A methionine, the last residue of its chain, sits among arginines, lysines and tyrosines at this site on a bacterial CHY-type domain-containing protein. The binder is an antibody Fv. All structures and outcomes here are computed, not measured, with predicted binding judged by how a model scores the interface.

Target: MVNVYGNTVDNETRCIHYQSYLDIIAIKFKCCGKYYPCYKCHNENESHATRRWSKEEFDERAILCGHCGYELTINEYMMTETCPHCKSHFNNRCKYDYHHYFRM

Starting design: VH: EVQLVESGGGLVQPGGSLRLSCAASGFTVSDYYMHWVRQAPGKGLEWVGALDDDGETDYNSNLKSRFTISRDTSKNTVYLQMNSLRAEDTAVYYCARVDPERGIYGMDYWGQGTLVTVSS VL: DIQMTQSPSSLSASVGDRVTITCRASESVAFFLSWYQQKPGKAPKLLIYNANNLLSGVPSRFSGSGSGTDFTLTISSLQPEDFATYYCKQIMSNPETFGQGTKVEIK

Here is the predicted structure of the unmutated complex.
Amino acid sequence: MVNVYGNTVDNETRCIHYQSYLDIIAIKFKCCGKYYPCYKCHNENESHATRRWSKEEFDERAILCGHCGYELTINEYMMTETCPHCKSHFNNRCKYDYHHYFRM
Amino acid sequence: EVQLVESGGGLVQPGGSLRLSCAASGFTVSDYYMHWVRQAPGKGLEWVGALDDDGETDYNSNLKSRFTISRDTSKNTVYLQMNSLRAEDTAVYYCARVDPERGIYGMDYWGQGTLVTVSS
Amino acid sequence: DIQMTQSPSSLSASVGDRVTITCRASESVAFFLSWYQQKPGKAPKLLIYNANNLLSGVPSRFSGSGSGTDFTLTISSLQPEDFATYYCKQIMSNPETFGQGTKVEIK
């Protein structure tokens, strides 16, 4: 079982900051190894500085599908609009926030 | 208005060193990603490296760590230190900006470039 | 390294023509592709970012499409100021790489 930390509002990793039907992913943060629904949840609940995943690390399994619990690599996540396991749709607007999580 | 001005180019012998400057105005360099890109005469564009807003750097691995990017925030200036220069490093060197906060993952402003010539 | 291959390497066209330039990546770059215009003696200018987003101030005759490995820049009605060299660029992996360029010349 994968724990998701932060200010979640349901069992599919929606949080107080992002609550659309499609906001069903959580991100593992390089700095602490914990899954959070978003960078705001991480920054509000941790005292350490955020570290971003480098491009050499994009094969790390660091994205959680909140619907089915499947863990995607960063590469897989960036290539898809849906979970490869359960086919649930992800929020495609999240790409504009990638710089908070990944070195772009 | 946003402006980037490169300087410090010139003629240098093989094995030499040179430091390029990129003076920025109209924005604060530490709020943006700052890149260096070079173009050999008559050739295409080659990415050299970048300095992110948090001070982390990333370099073209093919340049074998001969280049270092740094900044001086009090002067709003980014630097490219080039060491052990070779003839193939002859190029116009551009600095450019990326605006991550707007989700623009491309270089929206460029300087005019400065020419580096490495020749015996 | 991800190789970016542009086609064609050059083309001749007339004012008013529809121009299509392709960029093929050797590995998927998702949407992390940008298009630049460069005129002789000048720095490149960003046209399209994130595969299909038109930069503010760039004329609407420019558009980008594609994702993954196959991308297209389209100029719907070529204007005199559009004769230039066009480059695609990926940021998915180190080194970040440009295509070899496509020179658009007057016919």

Binder residues carry HC (heavy chain) or LC (light chain), and residues without a prefix belong to the target. Numbering is sequential along each chain. Each candidate is made from the running best, initially the starting design, and compared with it.

Problem: LC Phe31 rests against Lys95 and Tyr98, while LC Ile91 touches Met104 and hydrogen-bonds through its backbone to Lys55. How does LC p.Phe31Tyr + LC p.Ile91Asp fare?

Solution: The candidate is inferior by the score. The model cannot place it reliably, so its contacts offer no explanation. A charge beside Met104 may be costly, but either change could be responsible.

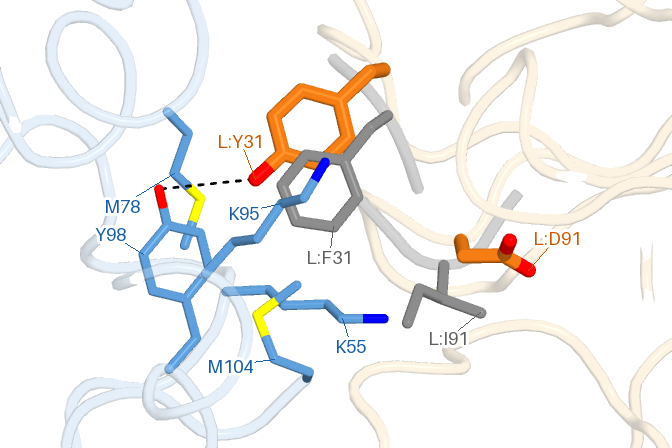
LC p.Phe31Tyr + LC p.Ile91Asp near Lys55, Lys95, Tyr98 and Met104, with old side chains gray, new ones orange and target residues blue. Each close-up shows one of several predicted models, with close polar atoms joined by dashes; the text goes by what most predictions agree on, which may be fewer bonds.

Problem: LC Asn50, in CDR-L2, only grazes Tyr96. What does LC p.Asn50Leu do?

Solution: By the score it is superior, and it becomes the running best. Leucine lies against Tyr96, probably because a nonpolar side chain suits the aromatic ring better than a small amide does.

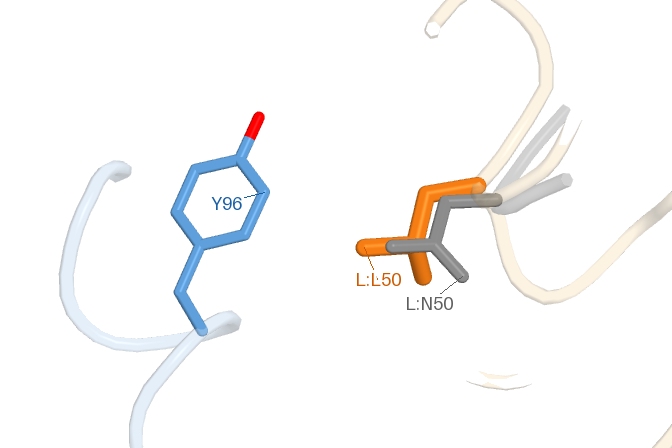
LC p.Asn50Leu beside Tyr96.

Problem: LC Met92, in CDR-L3, contacts Met78 and Met79. What follows from LC p.Met92Arg?

Solution: The score is essentially unchanged, so the running best stands. Arginine leans on Phe58 and hydrogen-bonds to Asn75, while LC Ser28 loses Met79. The new contacts seem to offset the lost ones.

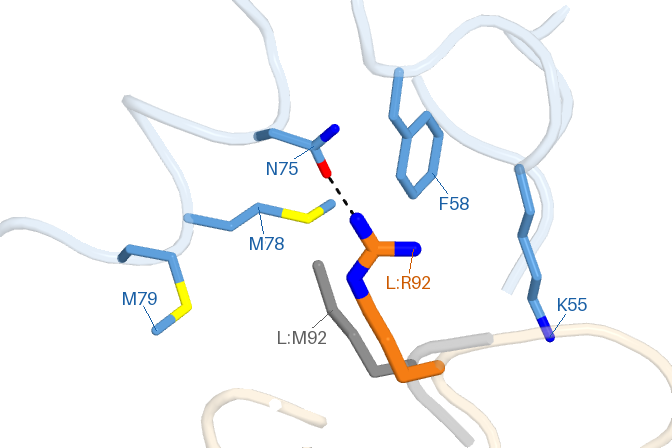
LC p.Met92Arg among Phe58, Asn75, Met78 and Met79.

Problem: HC Asp54, in CDR-H2, forms salt bridges with Arg52 and Arg103. How does HC p.Asp54Tyr compare?

Solution: This candidate is superior by the score and is carried forward. Tyrosine lies against Arg52, while HC Asp52 gains a salt bridge to Arg52 and HC Glu56 one to Arg103. The loop apparently has acids to spare, and a ring suits arginine's flat, charged end.

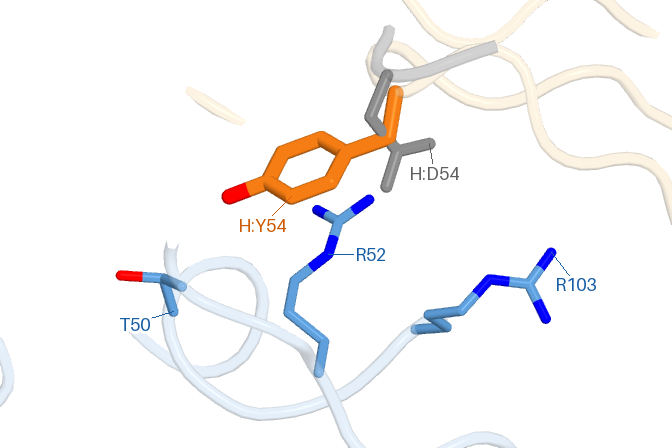
HC p.Asp54Tyr with Thr50, Arg52 and Arg103.

Problem: HC Pro100 touches His99 and makes a backbone hydrogen bond to it, and LC Asn53 touches and hydrogen-bonds to Tyr96. What comes of HC p.Pro100Val + LC p.Asn53Asp?

Solution: The pair is superior by the score, and both changes enter the running best. Both positions keep their contacts, and HC Tyr33 gains a hydrogen bond to the Met104 backbone. Valine may relax CDR-H3, or aspartate may accept a hydrogen bond better, but their effects cannot be separated.

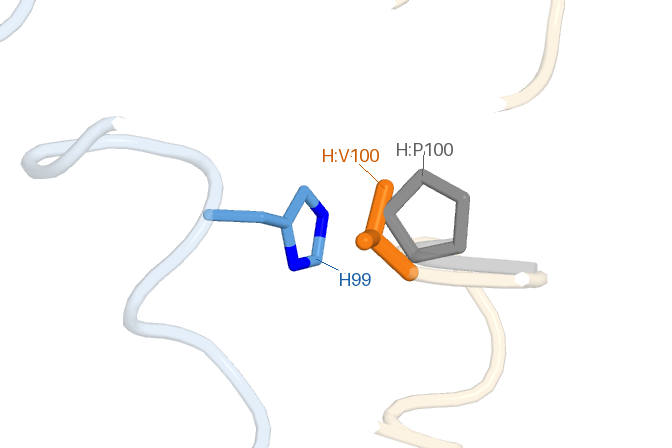
HC p.Pro100Val beside His99.

Problem: LC Met92 now rests on Met78. What happens with LC p.Met92Glu?

Solution: The result is inferior by the score. Glutamate merely brushes Lys55, Phe58 and Asn75, and LC Ile91 loses Met104. Unlike arginine, it seems to give up the methionine contact without finding a substitute.

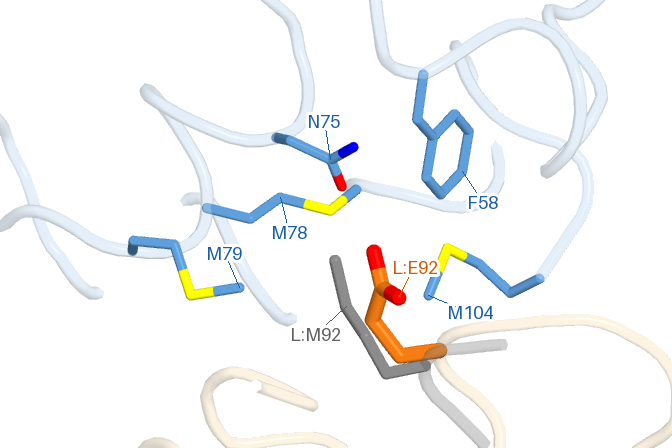
LC p.Met92Glu with Phe58, Asn75, Met78 and Met79.

Problem: HC Asp52 forms salt bridges with Arg52 and Arg103, and LC Glu96 forms one with Lys55. How does HC p.Asp52Ile + LC p.Glu96Gln do?

Solution: It is far inferior by the score. Both new side chains make only glancing contact, HC Tyr33 loses Met104, and HC Tyr54 loses Arg52. Removing charge pairs on both chains is a likely cause, though neither change is isolated.

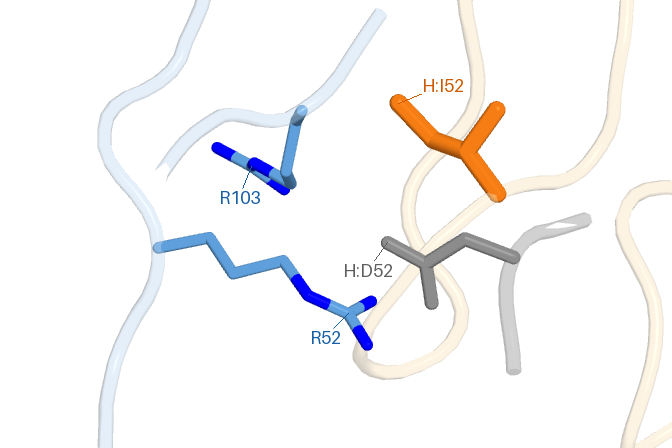
HC p.Asp52Ile near Arg52 and Arg103.

Problem: HC Asp58 pairs with Arg103 but lies near the like-charged Glu56, and LC Phe31 touches Lys95. What is the effect of HC p.Asp58Tyr + LC p.Phe31His?

Solution: By the score, the candidate is far inferior. Histidine keeps the Lys95 contact, but tyrosine scarcely reaches the target. HC Asp52 loses its bridge to Arg52, although HC Tyr54 gains hydrogen bonds there. The lost salt bridges may outweigh any relief from repulsion, and histidine may also contribute.

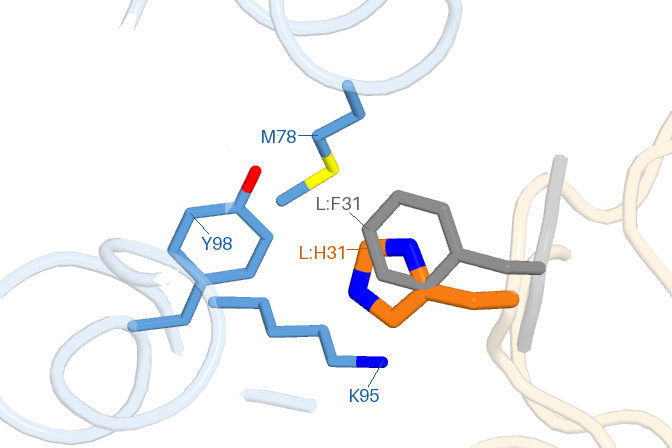
LC p.Phe31His with Met78, Lys95 and Tyr98.

Problem: LC Asp53 touches and hydrogen-bonds to Tyr96, and LC Glu96 pairs with Lys55. Where does LC p.Asp53Leu + LC p.Glu96Leu rank?

Solution: It ranks as far inferior by the score. Each leucine only skims the former partner, and LC Asn94 also loses its hydrogen bond to Lys55. Leucine can replace neither polar interaction, which probably accounts for the drop.

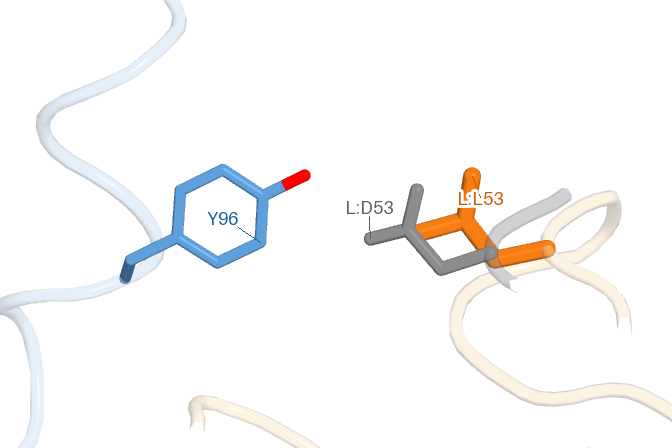
LC p.Asp53Leu beside Tyr96.

Problem: HC Gly103, in CDR-H3, hardly meets Tyr96, while LC Ile91 touches Met104 and bonds through its backbone to Lys55. What does HC p.Gly103Trp + LC p.Ile91Pro bring?

Solution: The score marks it as far inferior. Tryptophan contacts Tyr96 and hydrogen-bonds to its backbone, but HC Tyr105 loses those same interactions. Proline keeps the Lys55 bond and loses Met104. Crowding by tryptophan or stiffening by proline could each be at fault.

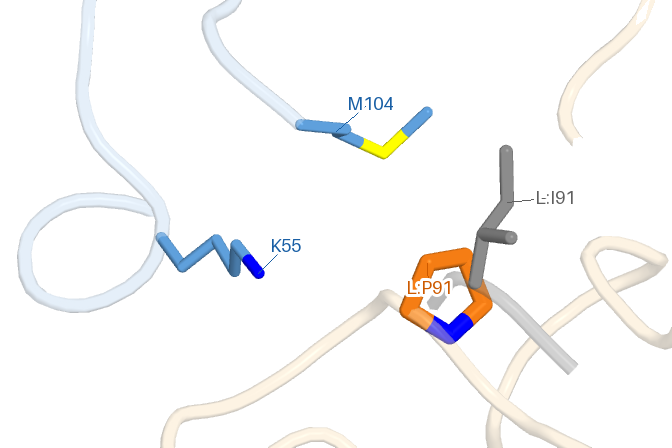
LC p.Ile91Pro with Lys55 and Met104.

Problem: HC Tyr54 lies against Arg52, and HC Asp58 pairs with Arg103 close to Glu56. How does HC p.Asp58Glu + HC p.Tyr54Arg perform?

Solution: This pair is inferior by the score. Arginine hydrogen-bonds to Thr50 but puts a positive charge next to Arg52. Glutamate loses the Arg103 bridge and remains near Glu56. Both plausibly worsen the match of charges.

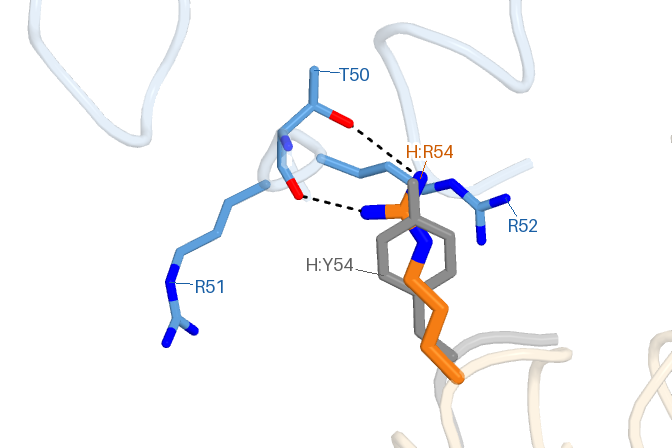
HC p.Tyr54Arg with Thr50, Arg51 and Arg52.

Problem: With HC Tyr54 still against Arg52, what does HC p.Tyr54Phe do?

Solution: The two designs are about level by the score, and tyrosine stays. Phenylalanine makes the same contact, suggesting that the ring matters and the hydroxyl adds little.

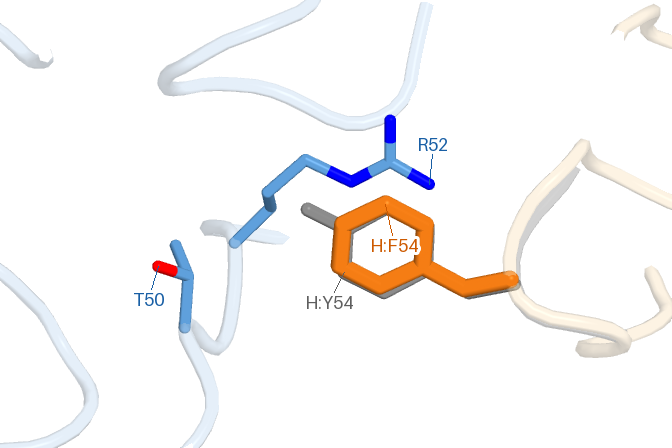
HC p.Tyr54Phe near Thr50 and Arg52.

Problem: HC Tyr33 touches Met104 and hydrogen-bonds to its backbone, and LC Phe32 contacts Met78, Tyr98 and Met104. What results from HC p.Tyr33Asn + LC p.Phe32Leu?

Solution: Superior by the score, this candidate becomes the running best. Asparagine hardly reaches Met104, and leucine retains only that partner. However, HC Tyr105 gains contact with Tyr98 and a hydrogen bond to the Lys95 backbone, and LC Ala30 reaches Met78. Smaller side chains may let their neighbours settle closer, though neither change can be credited alone.

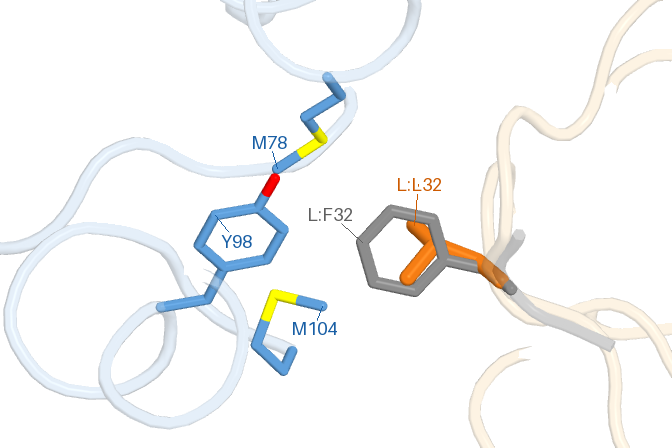
LC p.Phe32Leu with Met78, Tyr98 and Met104.

Problem: LC Leu50 rests on Lys95 and Tyr96, and LC Ile91 keeps its backbone bond to Lys55. How does LC p.Leu50Ala + LC p.Ile91Met turn out?

Solution: It proves inferior by the score. Methionine keeps the bond and reaches Met104, but alanine makes no lasting contact, and HC Tyr105 loses hydrogen bonds to the Tyr96 and Tyr98 backbones. Given leucine's earlier gain, shortening it is the likelier cause.

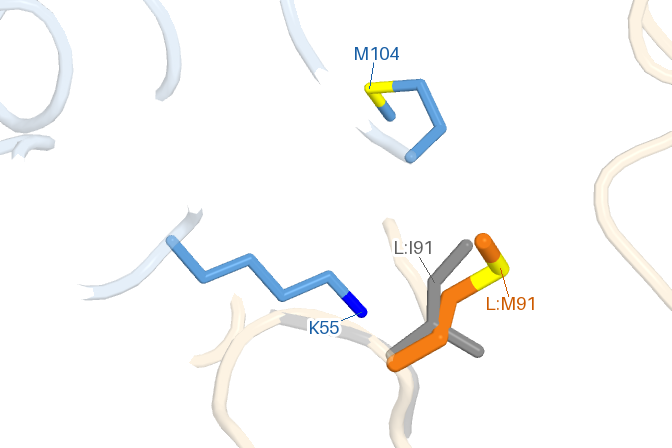
LC p.Ile91Met with Lys55 and Met104.

Problem: HC Asp58 bridges to Arg103 beside Glu56, and HC Gly103 just brushes Tyr96. What happens with HC p.Asp58Phe + HC p.Gly103Ile?

Solution: The outcome is far inferior by the score. Phenylalanine touches Glu56, and isoleucine touches Tyr96 and His99. The Arg103 bridge disappears, along with the HC Asp52 bridge to Arg52 and the HC Val100 bond to His99. Lost charge pairing and a crowded CDR-H3 may both contribute.

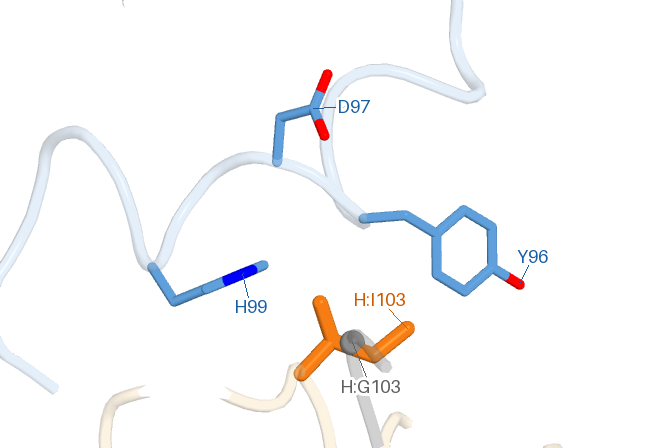
HC p.Gly103Ile near Tyr96, Asp97 and His99.

Problem: HC Asp52 pairs with both Arg52 and Arg103. What is the effect of HC p.Asp52Tyr?

Solution: The score is little changed, and aspartate stays. Tyrosine lies against Arg103 and Met104, and HC Asn33 gains a hydrogen bond to the Met104 backbone, while HC Asp53 loses its bridge to Arg52. A ring seems able to compensate for the lost charge, whereas isoleucine found little to touch.

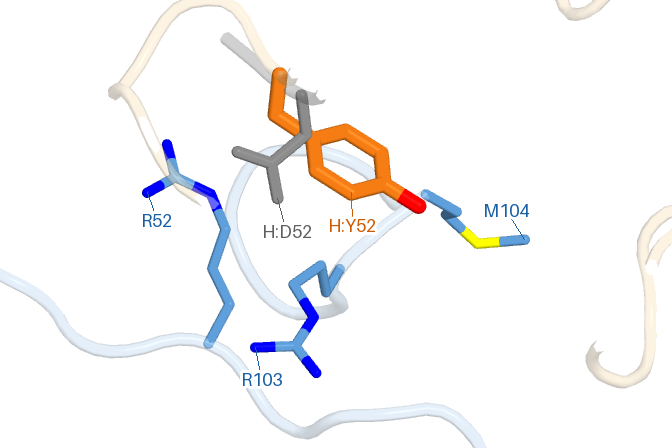
HC p.Asp52Tyr with Arg52, Arg103 and Met104.

The best design overall carries HC p.Tyr33Asn + HC p.Asp54Tyr + HC p.Pro100Val + LC p.Phe32Leu + LC p.Asn50Leu + LC p.Asn53Asp. It is far superior to the start by the score, and its interface is predicted with confidence.

Final design: VH: EVQLVESGGGLVQPGGSLRLSCAASGFTVSDYNMHWVRQAPGKGLEWVGALDDYGETDYNSNLKSRFTISRDTSKNTVYLQMNSLRAEDTAVYYCARVDVERGIYGMDYWGQGTLVTVSS VL: DIQMTQSPSSLSASVGDRVTITCRASESVAFLLSWYQQKPGKAPKLLIYLANDLLSGVPSRFSGSGSGTDFTLTISSLQPEDFATYYCKQIMSNPETFGQGTKVEIK

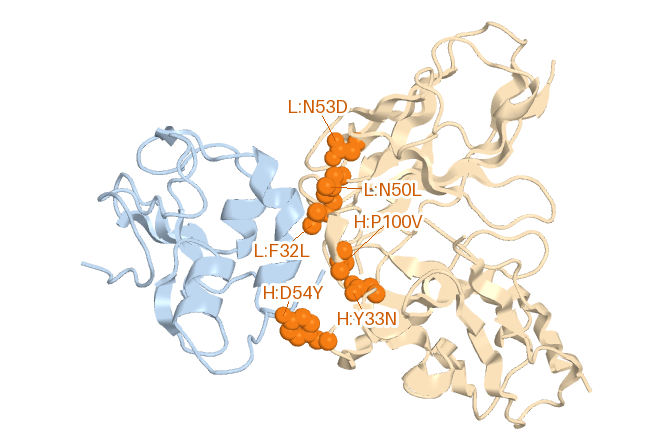
The whole final complex, with the target pale blue, the binder pale orange and side chains that differ from the start as orange spheres.

Against Arg52 and Arg103, the predictions favor an acidic CDR-H2 with an aromatic ring at HC 54. HC Asp52, HC Asp53, HC Glu56 and HC Asp58 supply the salt bridges, although tyrosine does about as well at HC 52. Lys55 is met by LC Glu96, LC Asn94 and the LC Ile91 backbone.

Along the helix from Lys95 to His99, the modelled interface centres on HC Tyr105, flanked by HC Val100, a nonpolar leucine at LC 50 and a hydrogen-bonding side chain at LC 53. Around the methionines, the predictions favor leucine at LC 32 together with asparagine at HC 33, and methionine or arginine over glutamate at LC 92.

The predictions also argue against removing the acid at LC 96, putting a positive charge at HC 54, adding bulk at HC Gly103, or replacing HC Asp58, LC Phe31 or LC Ile91. These cautions are less certain, because each rests on paired changes.